Client: A phenylalanine stands out at this site, flanked by tyrosines in a loop beside one of the target's helices. The target is a DUF3806 domain-containing protein from Thermoactinomycetaceae, possibly just one domain of it, and the design is a 64-residue minibinder.

Target sequence: MTREKFFSSEDEFQKWLFFQSDVLESFIKEFDNLDLDYSPESLIQLEQWILERHYSPKSFIKDEKAEIIDAMIRYVGQIYVKHLKWIWDIELKDQKYAFYSMPLVKPKDDKDNIYAESPFSLLVACTDRRVGDYIYRMFMNMKQEMKKRG

Starting binder: MTYLEFLEFIFDNLEDEDDEDDISFFIDLLQSKDSEAWEELKTEFQKTNSIEEVKKALKKIKER

Co-folded model of the target and the binder:
Amino acid sequence: MTREKFFSSEDEFQKWLFFQSDVLESFIKEFDNLDLDYSPESLIQLEQWILERHYSPKSFIKDEKAEIIDAMIRYVGQIYVKHLKWIWDIELKDQKYAFYSMPLVKPKDDKDNIYAESPFSLLVACTDRRVGDYIYRMFMNMKQEMKKRG
Amino acid sequence: MTYLEFLEFIFDNLEDEDDEDDISFFIDLLQSKDSEAWEELKTEFQKTNSIEEVKKALKKIKER
């Protein structure tokens, strides 16, 4: 990825969200061999595609097309939204926050971003861990954590 | 400086074969959501413009 920042304003983030359905429909069609059906299990197929092509976080960030990374971010986050009833959000005020200016998914009531997840960070981490089901495990762990809370 | 700009700098200056442990620690800091640790590394880079000084700061964070 060659992007120097995700978003500098709430308006930019809302425009990004406005195109969600269009971007995801195109992505799923392009990657129809992966059977991307928004199931948590499909995260395993997505991760395996990434690991076959990228041997490291550096390869993924620098060599993958920005539009593909963008679509993967949306896809991963939408699984959290669909299955946990989470929302998209962004932190644009606290520059000390690790995921400052990046798309986040989180519970509606998570005002302090205690549970917020960055789909980009999950994608990067899977290329380092290289276990093949890292993103799936992180999702299932959060699903279990939400059950304890609730 | 944004998080993505700093991340690209670290990956441009670290090598997969030589710096695997340091790269994994950067990823761990990202996953831990430890914003103070991450900001500490950004500040060290801004102050020194030196990957070697950032690596030293990382080792200090690891030892906590």
């Amino acid at each position: 990825m060659t992007r120097e920042k995700f978003f500098s304003s709430e308006d930019e983030f809302q425009k990004w969200l406005f195109f969600q359905s269009d971007v995801l429909e195109s992505f799923i069609k392009e990657f129809d061999n992966l059977d991307l059906d928004y199931s948590p299990e499909s995260l395993i197929q997505l991760e395996q595609w990434i690991l076959e092509r990228h041997y490291s976080p550096k390869s993924f960030i620098k060599d993958e097309k920005a539009e593909i990374i963008d679509a993967m971010i949306r896809y991963v986050g939408q699984i959290y939204v669909k299955h946990l009833k989470w929302i998209w959000d962004i932190e644009l005020k606290d520059q000390k926050y690790a995921f400052y200016s990046m798309p986040l998914v989180k519970p509606k009531d998570d005002k302090d971003n205690i549970y917020a997840e960055s789909p980009f960070s999950l994608l990067v981490a899977c290329t380092d861990r290289r276990v093949g089901d890292y993103i799936y495990r992180m999702f299932m762990n959060m699903k279990q954590e939400m059950k304890k809370r609730g | 400086m944004t998080y993505l700009e700093f991340l690209e700098f670290i990956f441009d200056n670290l090598e997969d074969e030589d710096d695997e442990d340091d790269i994994s620690f950067f990823i761990d800091l990202l996953q831990s959501k430890d914003s103070e640790a991450w900001e500490e590394l950004k500040t060290e880079f801004q102050k020194t413009n030196s990957i070697e000084e950032v690596k030293k700061a990382l080792k200090k964070i690891k030892e906590r």

Consultant: Every structure and every verdict on binding here is computed, with no measurement behind it. Each mutant is compared with the parent sequence, meaning the best design so far. Mutated residues belong to the binder, and the partners they touch belong to the target.

Client: In the binder's first helix, Glu8 only grazes the target's Met1, Thr2, Ile61 and Lys62. What does Glu8 to His do?

Consultant: The modelled interface improves, and this becomes the parent sequence. His8 rests against Thr2, while the binder's Tyr3 and Leu7 gain contact with the target's Phe120. The ring probably offers a better packing surface than glutamate.

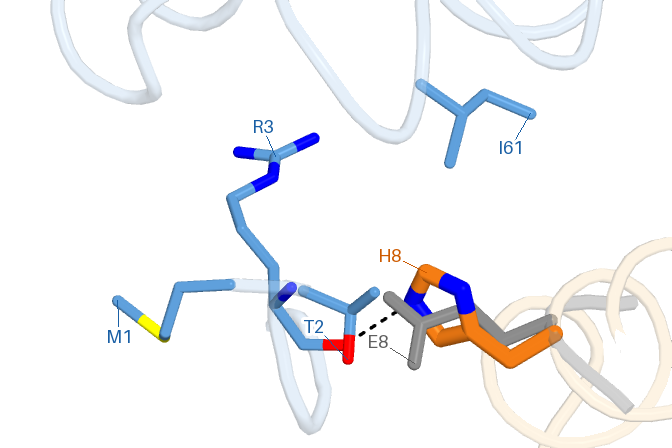
Glu8 to His near the target's Met1, Thr2, Arg3 and Ile61, with the old side chain gray, the new one orange and target residues blue. In every panel, a dashed line is a polar contact in that particular model; the text counts only contacts that most of the models share.

Client: What about Leu14 to Ile with Ile27 to Val? Leu14, in a loop, brushes Lys58, and Ile27, in the second helix, lies against Pro57, Ala125 and Asp128.

Consultant: That mutant ranks far worse and is dropped. No reliable complex emerges. Valine may be too short to fill the space, though the loop mutation could equally be responsible.

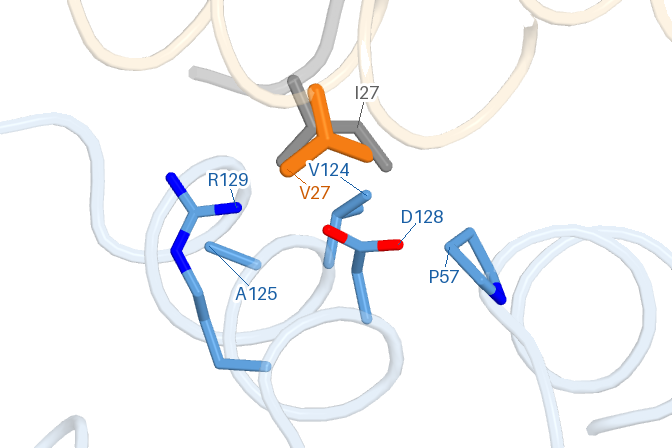
Ile27 to Val with the target's Pro57, Val124, Ala125, Asp128 and Arg129.

Client: Further along that helix, take Leu30 to Phe and Gln31 to Arg. Leu30 touches Phe99, while Gln31 hydrogen-bonds to Ser121 and Tyr134 and leans on Ala125.

Consultant: The pair outperforms the parent sequence in silico, so both carry forward. Phe30 reaches Met102 and Ser121 as well as Phe99. Arg31 still bonds to Ser121 and Tyr134, and adds a salt bridge to Glu117 and packing on Leu122. Broader nonpolar contact and charge pairing may both help, but their shares are unknown.

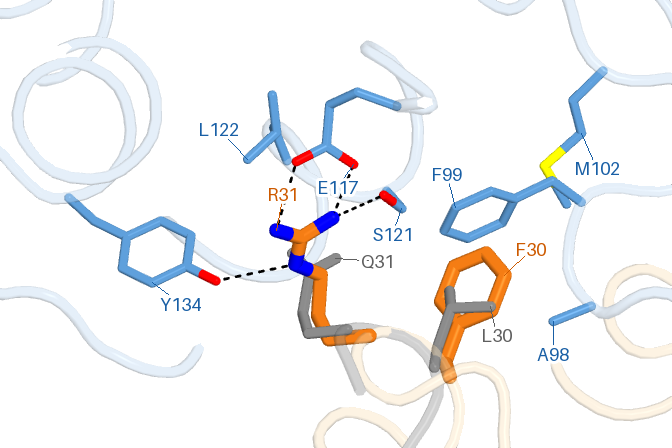
Leu30 to Phe and Gln31 to Arg among the target's Phe99, Met102, Glu117, Ser121, Leu122 and Tyr134.

Client: Asp12 forms salt bridges with Arg3 and Lys62, and Ser24 hydrogen-bonds to Asp128. How does Asp12 to Ser with Ser24 to Ile fare?

Consultant: Far worse in the ranking, and neither is kept. The binder finds no convincing placement. One mutation removes a charge and the other a hydroxyl, so either may strand a charged target partner.

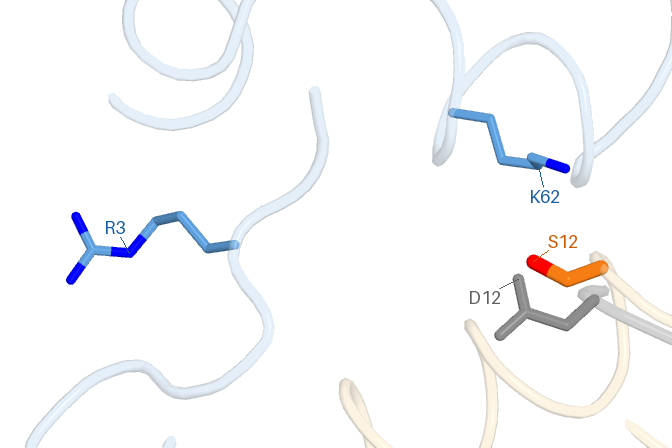
Asp12 to Ser beside the target's Arg3 and Lys62.

Client: Consider Glu5 to Asn and Phe11 to Gln. Glu5 shares a backbone hydrogen bond with Arg3 and lies against the similarly charged Glu4. Phe11 covers Pro57, Lys58 and Ile61, with its backbone bonded to Lys58.

Consultant: The mutant underperforms badly in silico and is discarded. Its position on the target is uncertain. A polar amide may suit that largely nonpolar patch poorly, but Asn5 could also contribute.

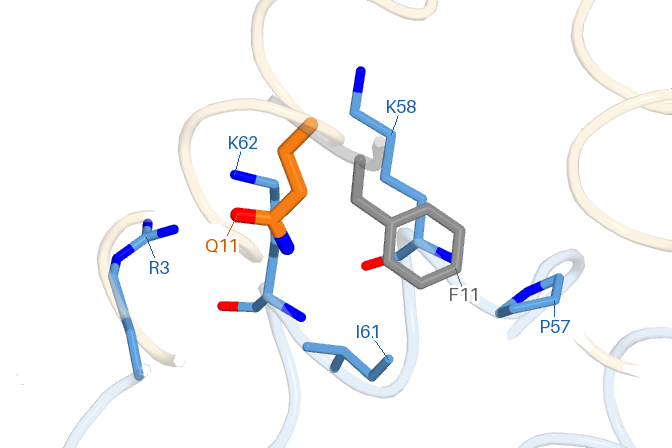
Phe11 to Gln, overlaid on the earlier design's pose, near the target's Pro57, Lys58, Ile61 and Lys62.

Client: Early in the first helix, Tyr3 sits against Ala98. What happens with Tyr3 to Phe?

Consultant: It ranks better, and Phe3 joins the parent sequence. The ring still meets Ala98, so the contacts don't explain the gain. Perhaps the hydroxyl has no useful partner there.

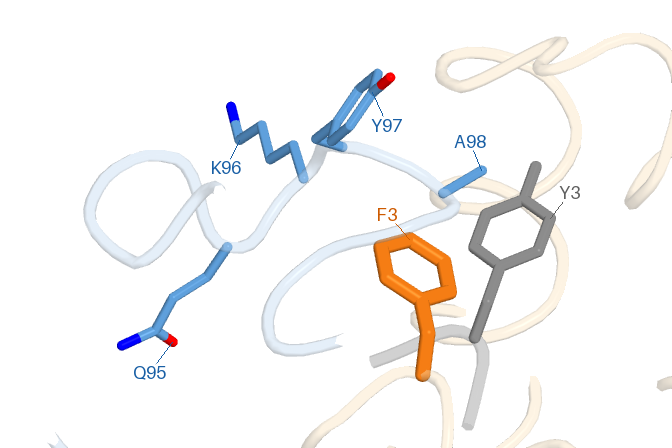
Tyr3 to Phe beside the target's Gln95, Lys96, Tyr97 and Ala98.

Client: And Leu4 to Tyr with Lys33 to Phe? Leu4 nestles against Arg3 through Phe6 and against Phe120. Lys33, in a loop, lies on Tyr97 and Phe99 and hydrogen-bonds to the backbone of Asn113, Ile114 and Ala116.

Consultant: The modelled interface deteriorates sharply, so the parent sequence stands. Tyr4 keeps most of its neighbors and bonds to Arg3's backbone, while Phe33 keeps the aromatic contacts but loses the hydrogen bonds. The binder's Thr2, Phe3 and Glu5 also lose contacts, suggesting that added bulk at either site shifts the first helix.

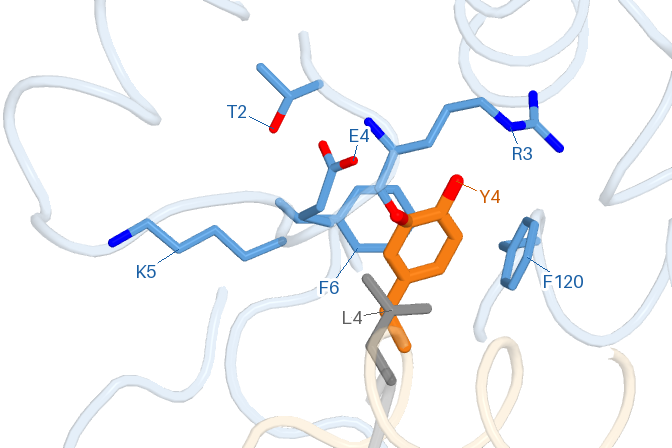
Leu4 to Tyr among the target's Arg3, Glu4, Lys5, Phe6 and Phe120.

Client: Suppose we combine Ile23 to Asn and Arg31 to His. Ile23 skims Pro57 and Asp128, while Arg31 links Glu117, Ser121 and Tyr134 and lies along Leu122 and Ala125.

Consultant: That ranks far worse and is set aside. There is no dependable bound arrangement. Histidine is shorter and mostly neutral, so it probably cannot reproduce those links, though Asn23 may matter too.

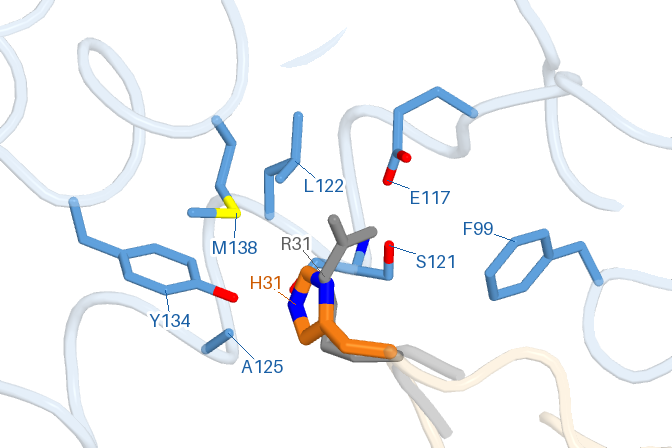
Arg31 to His with the target's Glu117, Ser121, Leu122, Ala125 and Tyr134.

Client: What about Arg31 to Tyr alone, facing those same partners?

Consultant: It underperforms by a wide margin in silico, and Arg31 stays. No credible complex is predicted. Both glutamine and arginine make hydrogen bonds here from the end of a flexible chain, a geometry that a rigid ring probably cannot match.

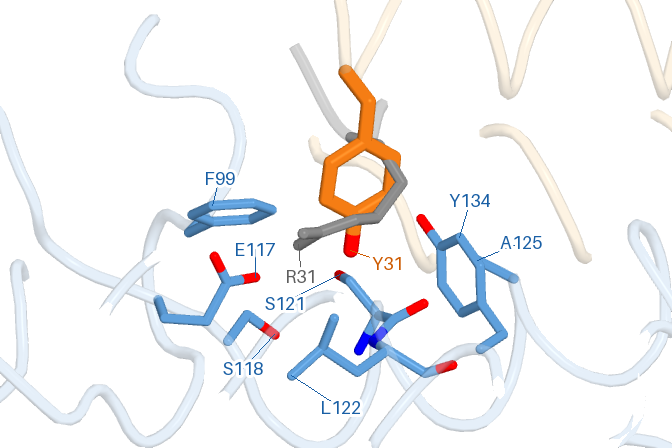
Arg31 to Tyr near the target's Phe99, Glu117, Ser121, Leu122 and Tyr134.

Client: Take Leu4 to Ile with Ile23 to Phe. Leu4 lies against the target's N-terminal stretch and Phe120, and Ile23 hardly reaches Pro57 and Asp128.

Consultant: The ranking is far worse, and both are dropped. Ile4 touches Phe6, Met102 and Phe120 but leaves Arg3, Glu4 and Lys5, while Phe23 settles on Pro57. The binder's Glu5 loses its backbone bond to Arg3. Either the altered branching or the larger ring may pull the binder away from that stretch.

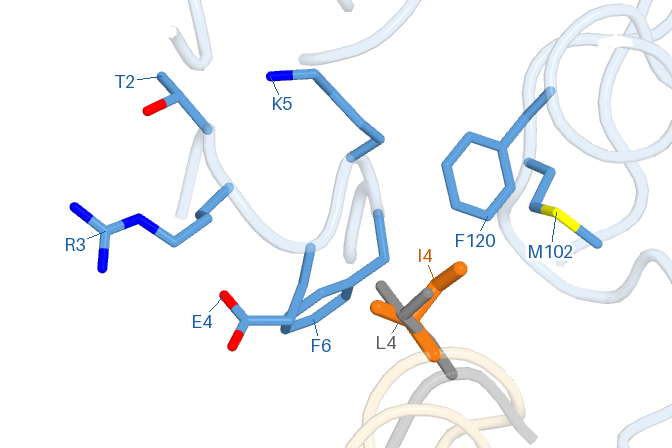
Leu4 to Ile with the target's Arg3, Glu4, Lys5, Phe6, Met102 and Phe120.

Client: Phe30 is surrounded by Phe99, Met102, Phe120 and Ser121. How does Phe30 to Arg do?

Consultant: The modelled interface deteriorates severely, so Phe30 remains. The mutant has no well-defined docking position. This nonpolar hollow accepts leucine or phenylalanine, and burying a charge in it is probably costly.

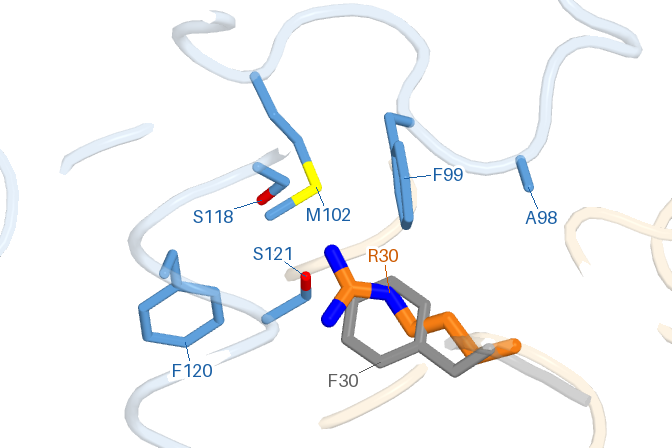
Phe30 to Arg among the target's Phe99, Met102, Phe120 and Ser121.

Client: And Arg31 to Ala, where the arginine spans Glu117, Ser121 and Tyr134?

Consultant: It ranks far below the parent sequence and is not kept. The prediction settles on no trustworthy complex. A methyl group cannot supply those polar links, and since tyrosine also fares poorly, the site seems to need both reach and flexibility.

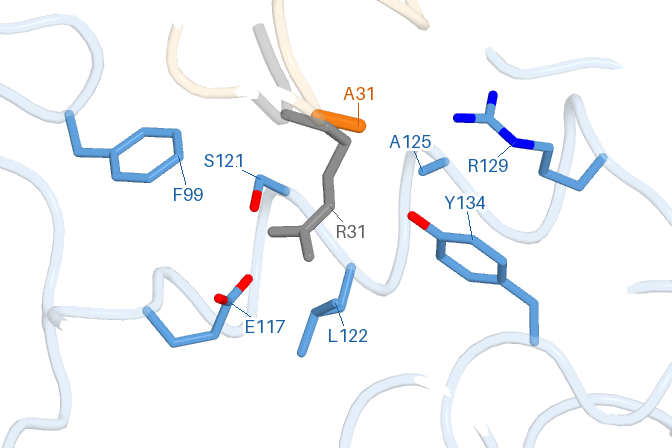
Arg31 to Ala near the target's Glu117, Ser121, Leu122, Ala125 and Tyr134.

Client: What does Lys33 to Met do? The lysine lies across Tyr97 and Phe99 and bonds to the backbone of Asn113, Ile114 and Ala116.

Consultant: It underperforms in silico and is left behind. Met33 keeps the aromatic contacts without the hydrogen bonds, and the binder's Thr2, Leu4 and Glu5 lose contacts near the target's N-terminus. A long side chain may be worth accommodating here only if its tip finds polar partners.

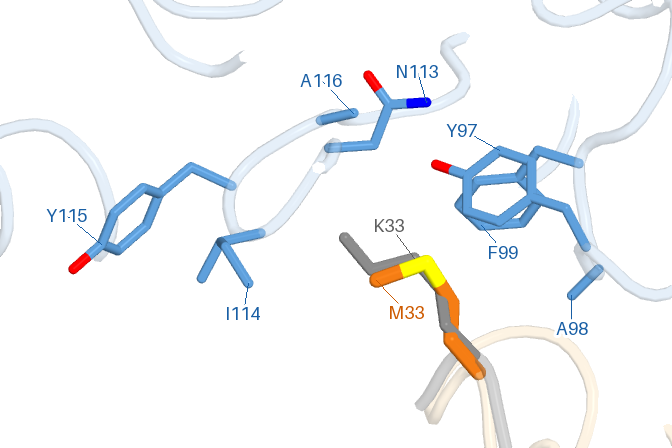
Lys33 to Met beside the target's Tyr97, Phe99, Asn113, Ile114 and Ala116.

Client: Consider Phe11 to Ile together with Lys33 to Gly. Phe11 spreads over Pro57, Lys58 and Ile61, and Lys33 has the loop contacts we just discussed.

Consultant: The modelled interface improves greatly, making this the new parent sequence. Ile11 packs only against Lys58, and Gly33 just brushes Ala98 and Phe99, so the lysine's bonds are dispensable in this combination. The binder's His8 gains a hydrogen bond to Arg3's backbone and contact with Glu4. Less bulk may let the binder seat better, but the contacts explain the gain poorly, and neither mutation can be credited alone.

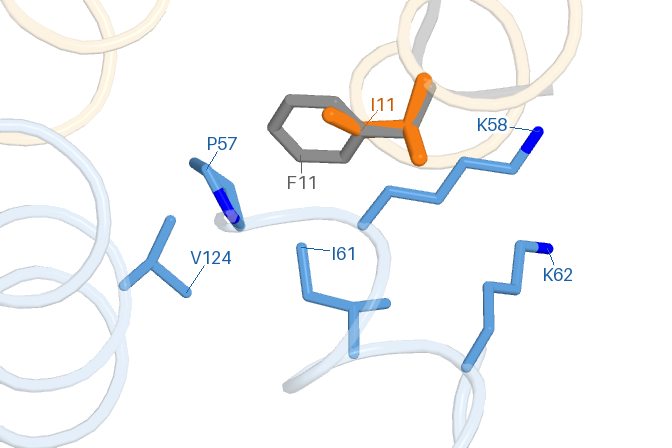
Phe11 to Ile near the target's Pro57, Lys58, Ile61, Lys62 and Val124.

Client: Asp21, in the second helix, has no lasting contact with the target. What about Asp21 to Glu?

Consultant: The ranking is essentially unchanged, and the parent sequence keeps Asp21. Glu21 finds no steady partner either, although the binder's Ile11 picks up Lys62. A similar acid away from the interface probably makes little difference.

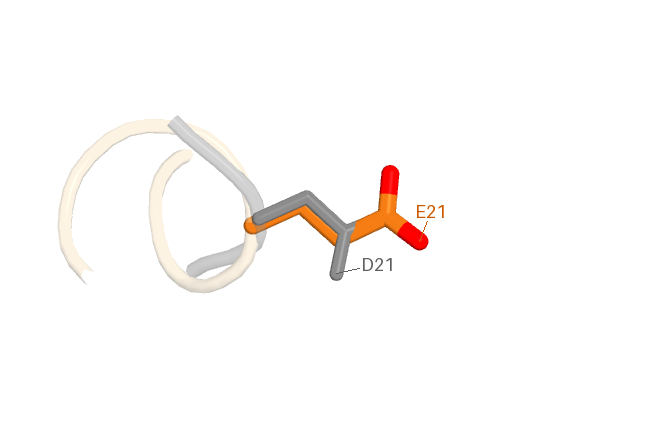
Asp21 to Glu, with no target residue close enough to be drawn.

Client: How about His8 to Asp with Ile11 to Phe? His8 packs against Arg3 and Glu4 and hydrogen-bonds to Arg3's backbone and Lys62. Ile11 rests on Lys58.

Consultant: This mutant ranks far worse and is rejected. Asp8 bonds to Thr2 and forms a salt bridge with Lys62, and Phe11 regains its earlier contacts. However, the histidine's packing is gone, and the binder's Thr2 and Phe3 leave Tyr100 and Ala98. Either mutation may reseat the helix, so new contacts alone do not guarantee a better prediction.

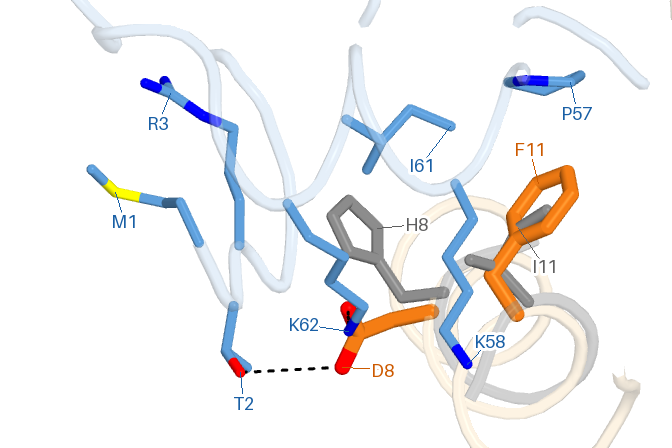
His8 to Asp and Ile11 to Phe with the target's Thr2, Arg3, Pro57, Lys58, Ile61 and Lys62.

Client: Take Phe3 to Val with Phe30 to Arg. Phe3 touches Ala98, and Phe30 sits against Met102, Phe120 and Ser121.

Consultant: In silico it underperforms heavily, and the parent sequence is retained. No convincing complex appears. Arg30 is similarly damaging on its own, so it probably suffices to explain this, leaving valine's effect unknown.

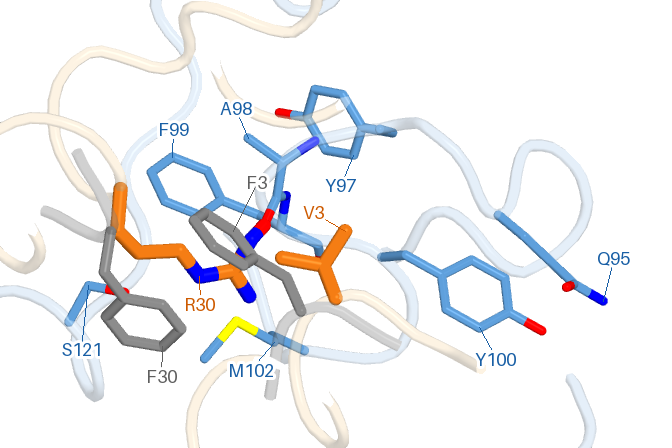
Phe3 to Val and Phe30 to Arg near the target's Tyr97, Ala98, Phe99, Met102 and Ser121.

Client: Which design comes out best overall?

Consultant: The one carrying Tyr3 to Phe, Glu8 to His, Phe11 to Ile, Leu30 to Phe, Gln31 to Arg and Lys33 to Gly. It ranks far better than the start, and its interface is predicted with confidence.

Final binder: MTFLEFLHFIIDNLEDEDDEDDISFFIDLFRSGDSEAWEELKTEFQKTNSIEEVKKALKKIKER

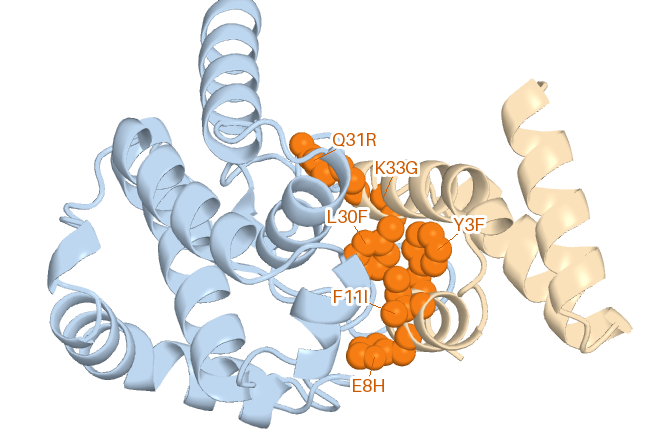
The whole final complex, with the target pale blue, the binder pale orange and side chains that differ from the start as orange spheres.

Client: So what does this target want from a binder?

Consultant: The predictions favor a nonpolar side chain at binder position 30, against the target's Met102 and Phe120, beside a long, flexible hydrogen-bond donor at 31. Arginine there reaches Glu117, Ser121 and Tyr134. Along the first helix, they favor Phe3 on the target's Ala98, leucines at 4 and 7 against Phe120, and His8 by the target's N-terminus. The smaller Ile11 and Gly33 are favored as a pair.

The best model also keeps the binder's Ile27 against the target's Pro57 and Ala125, and pairs binder Asp12, Ser24 and Asp28 with target Lys62, Asp128 and Arg129, respectively, though none of these is tested alone. The predictions argue against arginine at 30, a tiny or ring-shaped residue at 31, and a long nonpolar side chain at 33.